The starting design is a 63-residue minibinder that lays two helices against a helical patch of the archaeal UPF0147 protein MMALV_00410.

Target sequence: MADKIKQIADAMDMLAEDTSVPRNIRKGATDAKARLLDTKDAMDVRCAGAINILDDLANDPNIPLQARTLIWQIISQLETVAKGN

Starting design: SAARRIAQMLEDFEETLDQGDVEFARIVANALLSFAKKASPEALERFRKLMERFREAAEKASQ

This is the structural model for those sequences.
């Protein structure tokens, strides 16, 4: 579990640090990571919040195709972590 | 929302095939597999047809 969350957080960092990606999308990736790591909420709530942020980023008309594909891979991993429901 | 994500992923897959970017098409196809259980019958049929295009393109690229 902890290794999976770290892998997901690292992927969010890759997106947040990619200067070929527009700044608003990079900021959104940082926000999604913060939501995932907010231990005040249960894991399923944290994952759902991060997914909502990432979904909005994927719908941005300026998002590069490679960044959108990474987002969907991240969402898939978050859904696996949340699936304990 | 899952249906909307899958529809966009299918458009992306087709775009990579139209561009001839076989390596990236493989990445998008693998991402689509993660959502296959949530796909409607119509989306699955679309994916199957695009996979046929992908396999043909991958075969030609290896020649």
């Amino acid at each position: 579990m902890a290794d999976k969350i770290k892998q997901i957080a690292d992927a969010m960092d890759m997106l947040a640090e990619d200067t070929s990606v527009p700044r608003n999308i990079r900021k959104g990736a940082t926000d999604a990571k913060a939501r995932l790591l907010d231990t005040k909420d249960a894991m399923d709530v944290r994952c759902a919040g991060a997914i909502n942020i990432l979904d909005d980023l994927a719908n941005d008309p300026n998002i590069p195709l490679q960044a959108r594909t990474l987002i969907w891979q991240i969402i898939s991993q978050l859904e696996t972590v949340a699936k304990g429901n | 929302s899952a249906a909307r994500r899958i529809a966009q992923m299918l458009e992306d897959f087709e775009e990579t095939l139209d561009q001839g970017d076989v390596e990236f098409a493989r990445i998008v196809a693998n991402a689509l597999l993660s959502f296959a259980k949530k796909a409607s019958p119509e989306a699955l049929e679309r994916f199957r047809k695009l996979m046929e295009r992908f396999r043909e393109a991958a075969e030609k690229a290896s020649q």

The patch centres on target Trp72, which is surrounded by Arg5, Gln8 and Met9 from binder helix 1 and Phe35 from helix 2. Salt bridges link binder Arg5 to target Asp55 and Glu79, binder Asp12 to target Arg68, and binder Lys38 to target Glu79. Binder Phe24 rests against target Leu65, Gln66 and Thr69.

All structures and binding effects here are computed predictions, not experimental results. Each design is made from, and compared with, the best one so far, which I call the parent.

## Design 1: Val28 to Tyr

In silico, Val28 to Tyr should lower affinity for the target. The valine, on helix 2, only grazes target Thr69, and with tyrosine there is no reliable model of the complex. A large aromatic ring may not fit in this space.

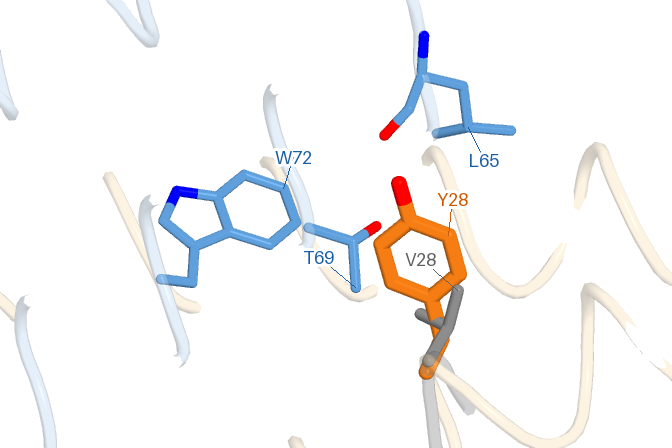
Val28 to Tyr laid onto the parent's pose near target Leu65, Thr69 and Trp72, with the old side chain gray, the new one orange and target residues blue. Dashes in these pictures mark polar contacts in a single prediction; the description keeps to bonds found in a majority of the models.

## Design 2: Arg4 to Leu

Carrying Arg4 to Leu, the binder is predicted to attach less firmly. This helix 1 arginine hardly reaches target Asn59, yet the leucine version has no convincing pose. So faint a contact does not explain the loss.

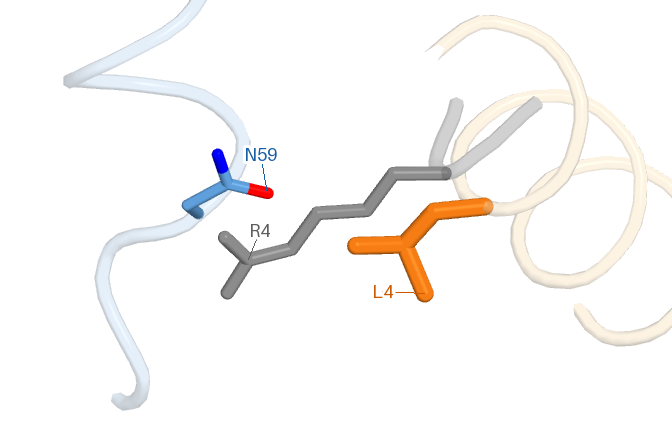
Arg4 to Leu beside target Asn59.

## Design 3: Asp12 to Glu

Relative to the parent, Asp12 to Glu gives a poorer predicted binder. From helix 1, the aspartate lies against target Leu65 and pairs with target Arg68. Glutamate keeps the charge but adds a methylene, and the pose becomes uncertain, suggesting that side-chain length matters here.

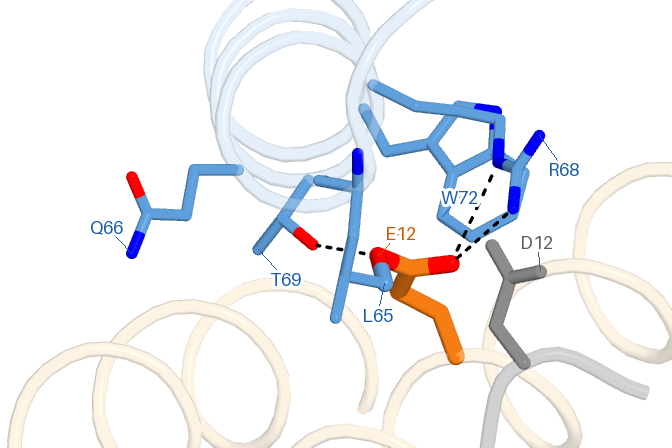
Asp12 to Glu among target Leu65, Gln66, Arg68, Thr69 and Trp72.

## Design 4: Ser1 to His

Ser1 to His should leave computed affinity about where it is. Either residue sits in the loop at the binder's N-terminus and just brushes target Asp55, so there seems little to gain or lose. The parent keeps its serine.

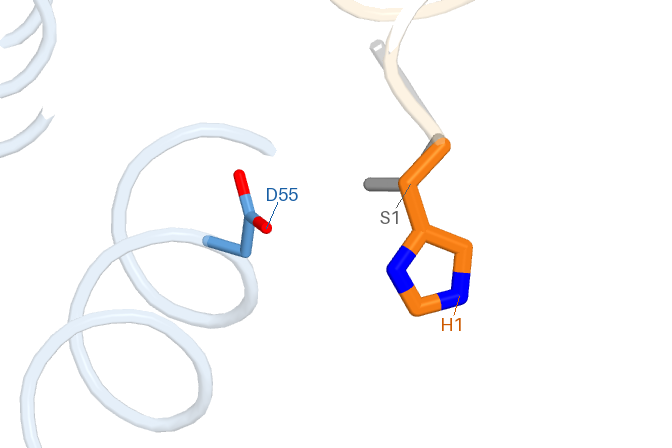
Ser1 to His next to target Asp55.

## Design 5: Lys38 to Tyr

With Lys38 to Tyr, the binder is expected to hold the target less firmly. The mutation removes the helix 2 salt bridge to target Glu79, and no dependable pose emerges. A rigid ring is probably less able than a flexible polar chain to meet that carboxylate.

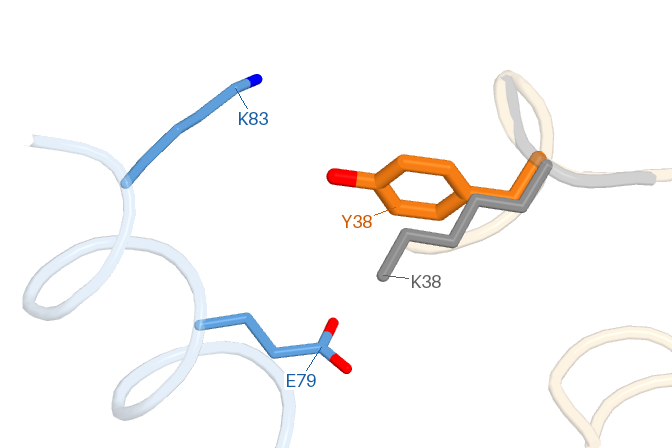
Lys38 to Tyr laid onto the parent's pose, with target Glu79 and Lys83.

## Design 6: Ala31 to Val

Compared with the parent, Ala31 to Val makes a far better predicted binder. The alanine on helix 2 scarcely meets target Gln73, whereas valine nestles against both that glutamine and target Trp72. Its two extra methyl groups plausibly fill a gap beside the central indole ring. This design becomes the parent.

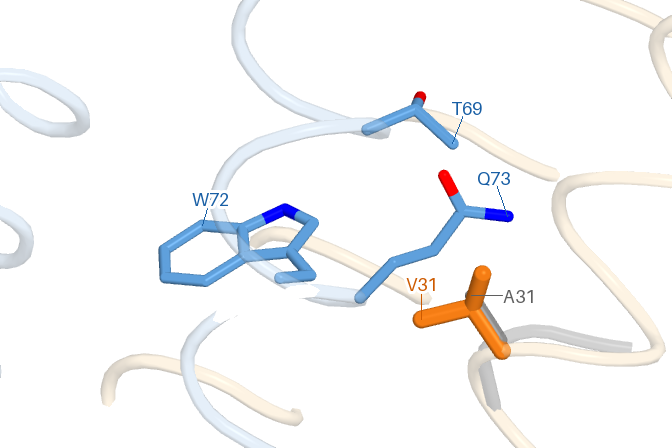
Ala31 to Val facing target Thr69, Trp72 and Gln73.

## Design 7: Lys38 to Gln

By the calculations, Lys38 to Gln should raise affinity. The salt bridge to target Glu79 becomes a hydrogen bond, so the position evidently needs no positive charge. Unlike tyrosine, glutamine is slim and flexible, and it may cost less to desolvate than lysine. Gln38 is carried forward with Val31.

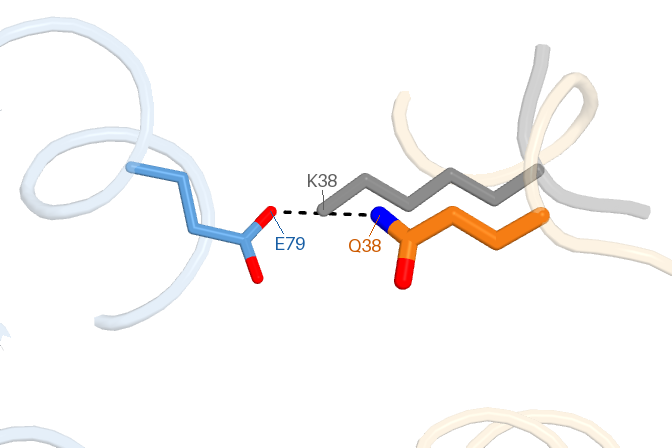
Lys38 to Gln opposite target Glu79.

## Design 8: Glu15 to Gln and Ile27 to Pro

Carrying both Glu15 to Gln and Ile27 to Pro, the binder is predicted to attach more firmly. Before and after, position 15 on helix 1 only skims target Leu65, and position 27 on helix 2 only skims target Thr69 and Gln73. Binder Phe24 even loses its packing against target Thr69. The contacts do not explain the gain, and proline is usually costly within a helix. Neither mutation can be credited alone, and both pass into the parent.

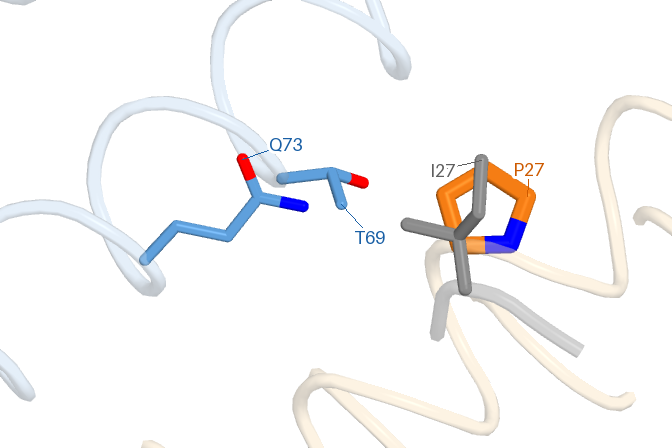
Ile27 to Pro near target Thr69 and Gln73.

## Design 9: Phe35 to Arg

Against the parent, Phe35 to Arg yields a far poorer modelled binder. In this parent the phenyl ring covers target Trp72, Ile75 and Ser76, and arginine trades all that for a salt bridge to target Glu79. Binder Val28 gains packing against target Thr69, but binder Val31 comes off target Trp72 and binder Gln38 loses its hydrogen bond. The new charge pair apparently cannot repay the lost hydrophobic cover.

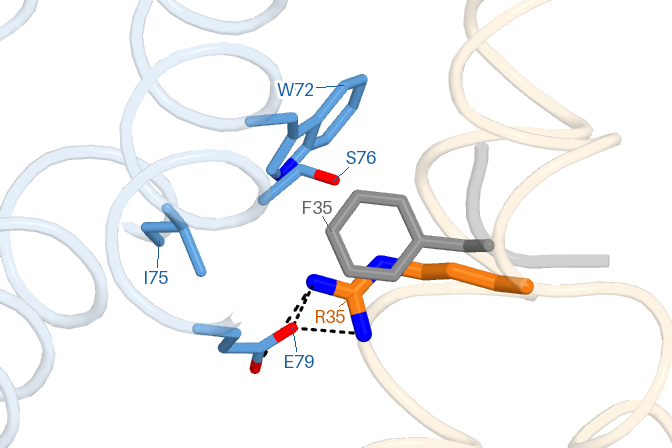
Phe35 to Arg with target Trp72, Ile75, Ser76 and Glu79.

## Design 10: Met9 to Trp

In silico, Met9 to Trp should lower affinity sharply. The methionine lies against target Trp72, while the tryptophan version cannot be placed with confidence. A flexible chain can mould itself to the target's ring, and a second indole is probably too bulky.

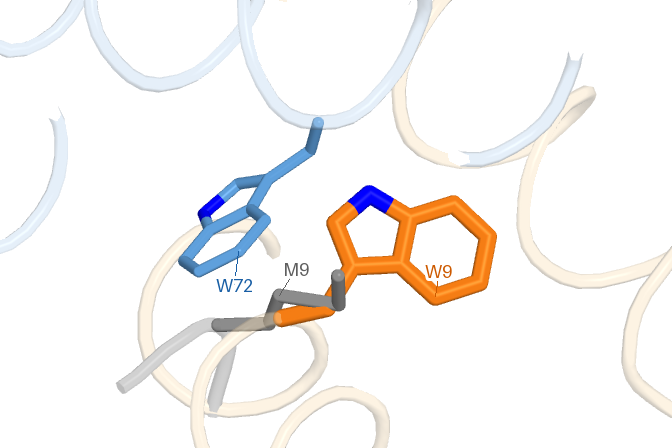
Met9 to Trp beside target Trp72.

## Design 11: Asp12 to Ile

With Asp12 to Ile, the predicted grip on the target is much weaker. The parent's aspartate touches target Leu65 and Trp72 while pairing with target Arg68. Isoleucine might suit the hydrophobic neighbours, but it offers the arginine nothing, which may be why no trustworthy pose appears.

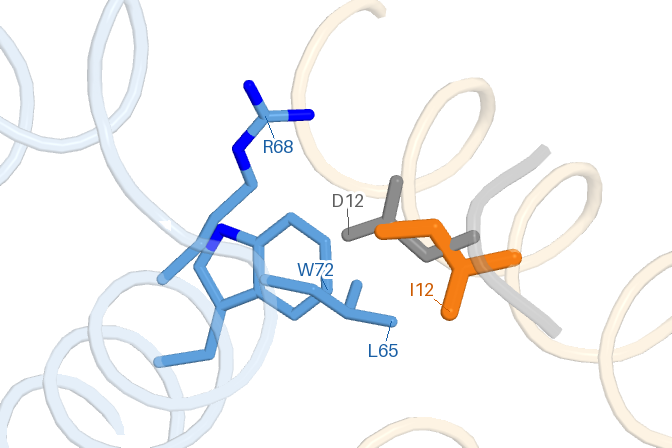
Asp12 to Ile among target Leu65, Arg68 and Trp72.

## Design 12: Phe35 to Asn

Relative to the parent, Phe35 to Asn is expected to make a poorer binder. Asparagine hydrogen-bonds to target Ser76 but gives up the packing against target Trp72 and Ile75, and binder Gln38 again lets go of target Glu79. As with arginine, a polar contact seems an inadequate substitute for the ring.

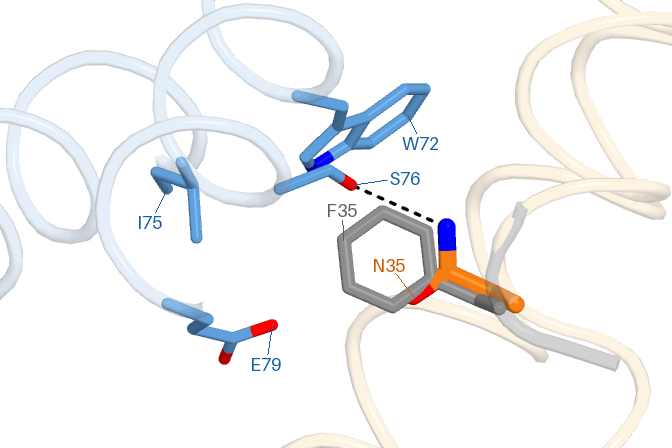
Phe35 to Asn with target Trp72, Ile75, Ser76 and Glu79.

## Design 13: Gln8 to Trp

Gln8 to Trp should greatly reduce computed affinity. Both side chains reach from helix 1 to lie against target Arg68 and Trp72, so the contacts leave the drop unexplained. Crowding by the larger ring is one possibility.

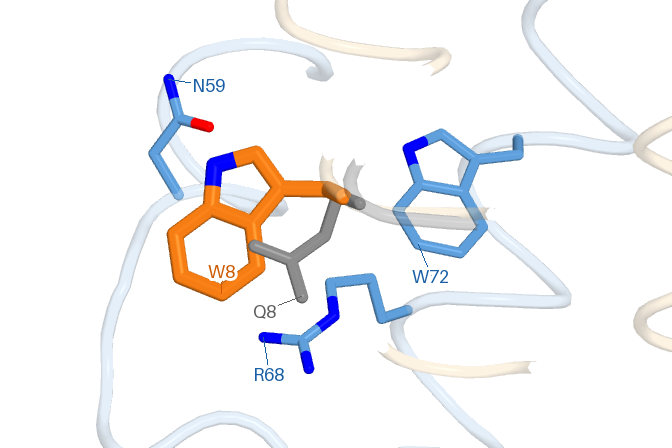
Gln8 to Trp near target Asn59, Arg68 and Trp72.

## Design 14: Ser34 to Tyr

Carrying Ser34 to Tyr, the binder is modelled as attaching far less firmly. The serine on helix 2 makes only glancing contact with target Ser76. The tyrosine version docks differently, with the new side chain hydrogen-bonded to target Asp18 and resting on target Gln66 and Leu70. Those new contacts probably signal that the ring does not fit the original arrangement.

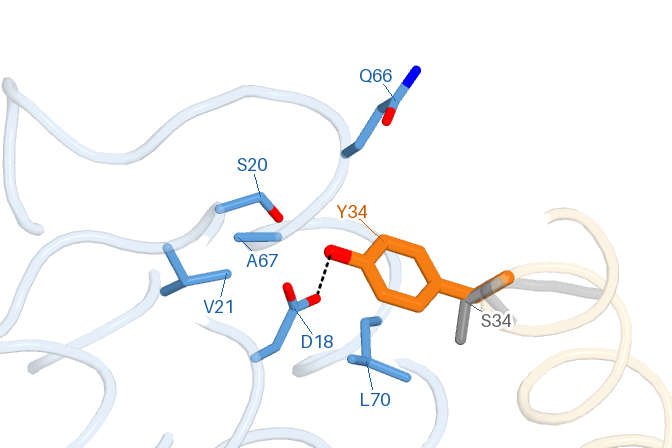
Ser34 to Tyr, with the parent laid onto the new pose, near target Asp18, Ser20, Val21, Gln66, Ala67 and Leu70.

## Design 15: Asp12 to Thr

Next to the parent, Asp12 to Thr gives a much poorer predicted binder. Threonine still touches target Leu65 and Trp72 but cannot form the salt bridge to target Arg68. Binder Gln8, Thr16 and Phe35 also lose their packing against target Arg68, Leu65 and Trp72, respectively. Taken with glutamate and isoleucine, this suggests the position needs both a negative charge and a short reach.

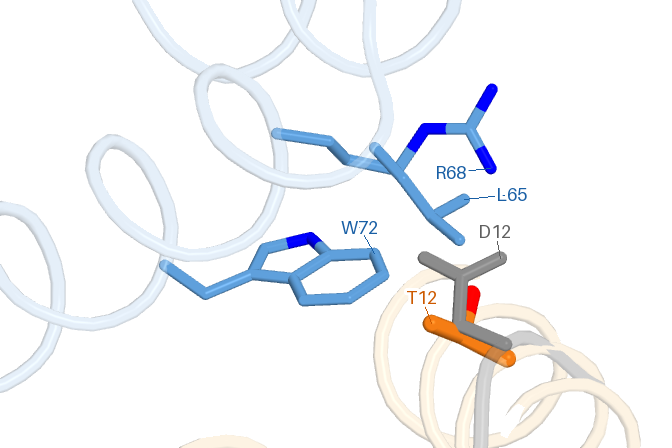
Asp12 to Thr among target Leu65, Arg68 and Trp72.

## Design 16: Val28 to Ser

In the model, Val28 to Ser should cut affinity steeply. Valine only brushes target Leu65 and Thr69, but serine makes no lasting contact at all, the binder shifts, and its Thr16 leaves target Leu65. Since tyrosine also does poorly here, a modest hydrophobic side chain may help seat the helices.

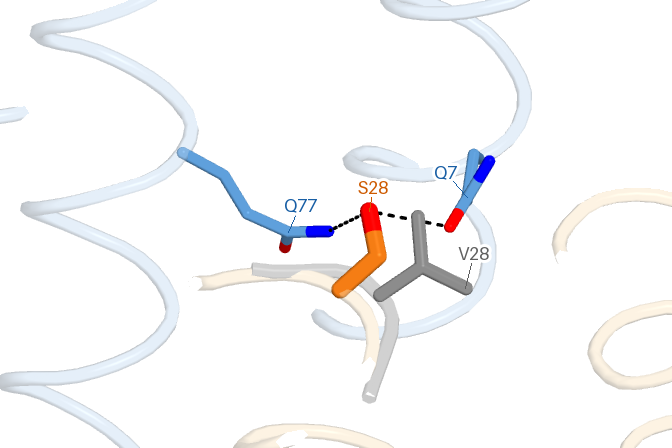
Val28 to Ser, with the parent laid onto the new pose, near target Gln7 and Gln77.

## Design 17: Arg5 to Tyr

With Arg5 to Tyr, the binder is expected to hold on far less firmly. Tyrosine keeps the packing against target Trp72 and Ile75, and both touches and hydrogen-bonds to target Asp55, but the salt bridges from this position to target Asp55 and Glu79 are gone. Binder Arg4 picks up target Asp55 and binder Gln15 settles on target Leu65, while binder Phe35 loses target Trp72 and binder Gln38 loses its hydrogen bond. Apparently these gains cannot replace one cation spanning both acids.

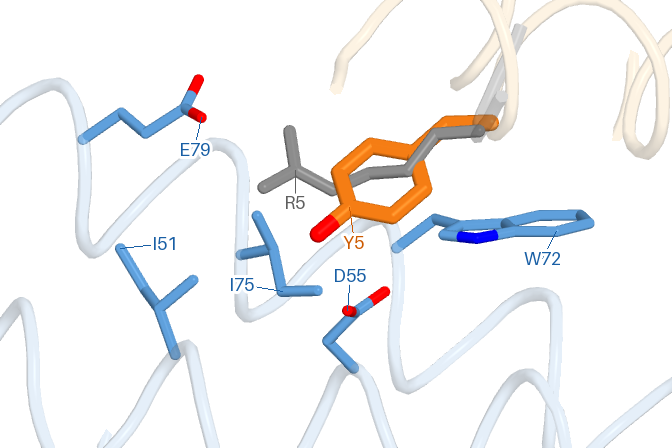
Arg5 to Tyr with target Ile51, Asp55, Trp72, Ile75 and Glu79.

## Design 18: Gln8 to Asp and Met9 to Phe

Relative to the parent, Gln8 to Asp together with Met9 to Phe makes a far poorer predicted binder. Both original residues lie against target Trp72, the glutamine also against target Arg68, and the double mutant has no reliable pose. An aromatic ring at position 9 may again crowd the site, but the two effects cannot be separated.

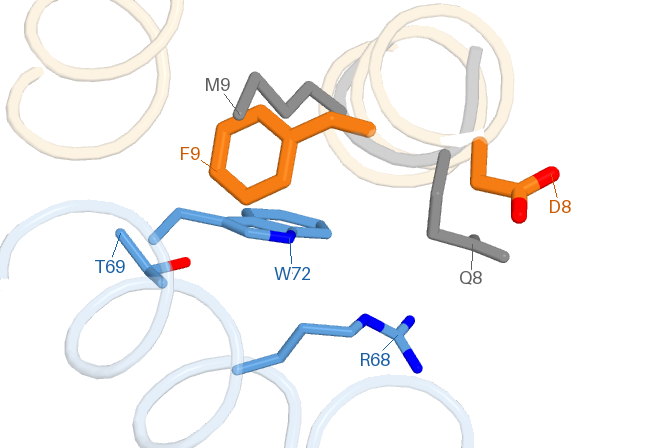
Gln8 to Asp and Met9 to Phe laid onto the parent's pose, with target Arg68, Thr69 and Trp72.

## Design 19: Phe24 to Leu

In silico, Phe24 to Leu should raise affinity. In the parent, this helix 2 phenylalanine rests only on target Gln66, whereas leucine engages target Leu65 as well. The smaller, branched side chain probably fits this edge of the patch more closely than a flat ring. The mutation is kept.

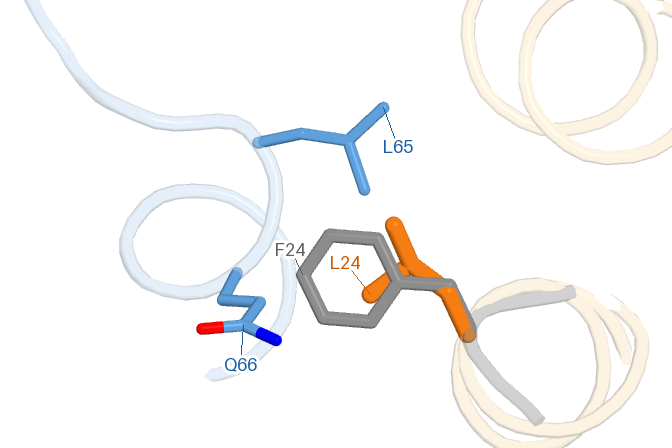
Phe24 to Leu beside target Leu65 and Gln66.

## What this target wants

Design 19 is the best overall, with a confidently modelled interface and far better predicted binding than the start. It carries Glu15 to Gln, Phe24 to Leu, Ile27 to Pro, Ala31 to Val and Lys38 to Gln.

Final design: SAARRIAQMLEDFEQTLDQGDVELARPVANVLLSFAKQASPEALERFRKLMERFREAAEKASQ

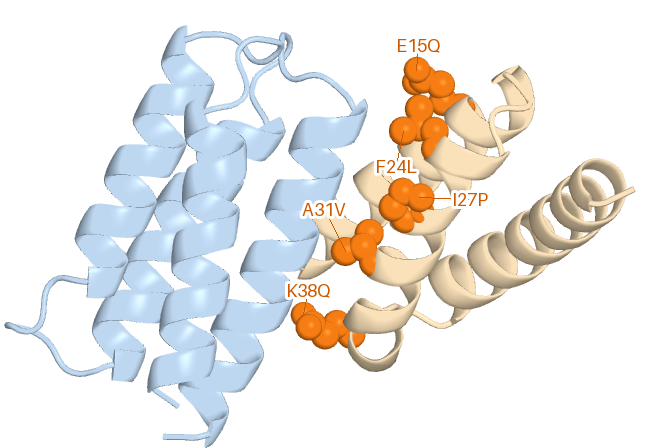
The final complex, with the target pale blue, the binder pale orange and side chains that differ from the start as orange spheres.

The predictions favor a close-fitting collar around target Trp72, made of binder Arg5, Gln8, Met9, Asp12, Val31 and Phe35. Its hydrophobic part does best with flexible methionine at 9, a phenyl ring at 35 and valine at 31, the source of the largest predicted gain. Its charged part calls for arginine at 5 to span target Asp55 and Glu79, and the short aspartate at 12 to meet target Arg68.

Around that collar, the models prefer leucine at binder position 24, which joins binder Thr16 against target Leu65, a compact valine at 28, and neutral glutamine at 38 to hydrogen-bond with target Glu79. Binder Gln15 and Pro27 are supported only as a pair.

The predictions argue against putting large aromatics at binder positions 5, 8, 9, 28, 34 or 38, replacing Asp12, or trading the Phe35 ring for a polar contact. They also advise care with binder Arg4 and Val28, which hardly touch the target yet lose predicted affinity with each replacement tried.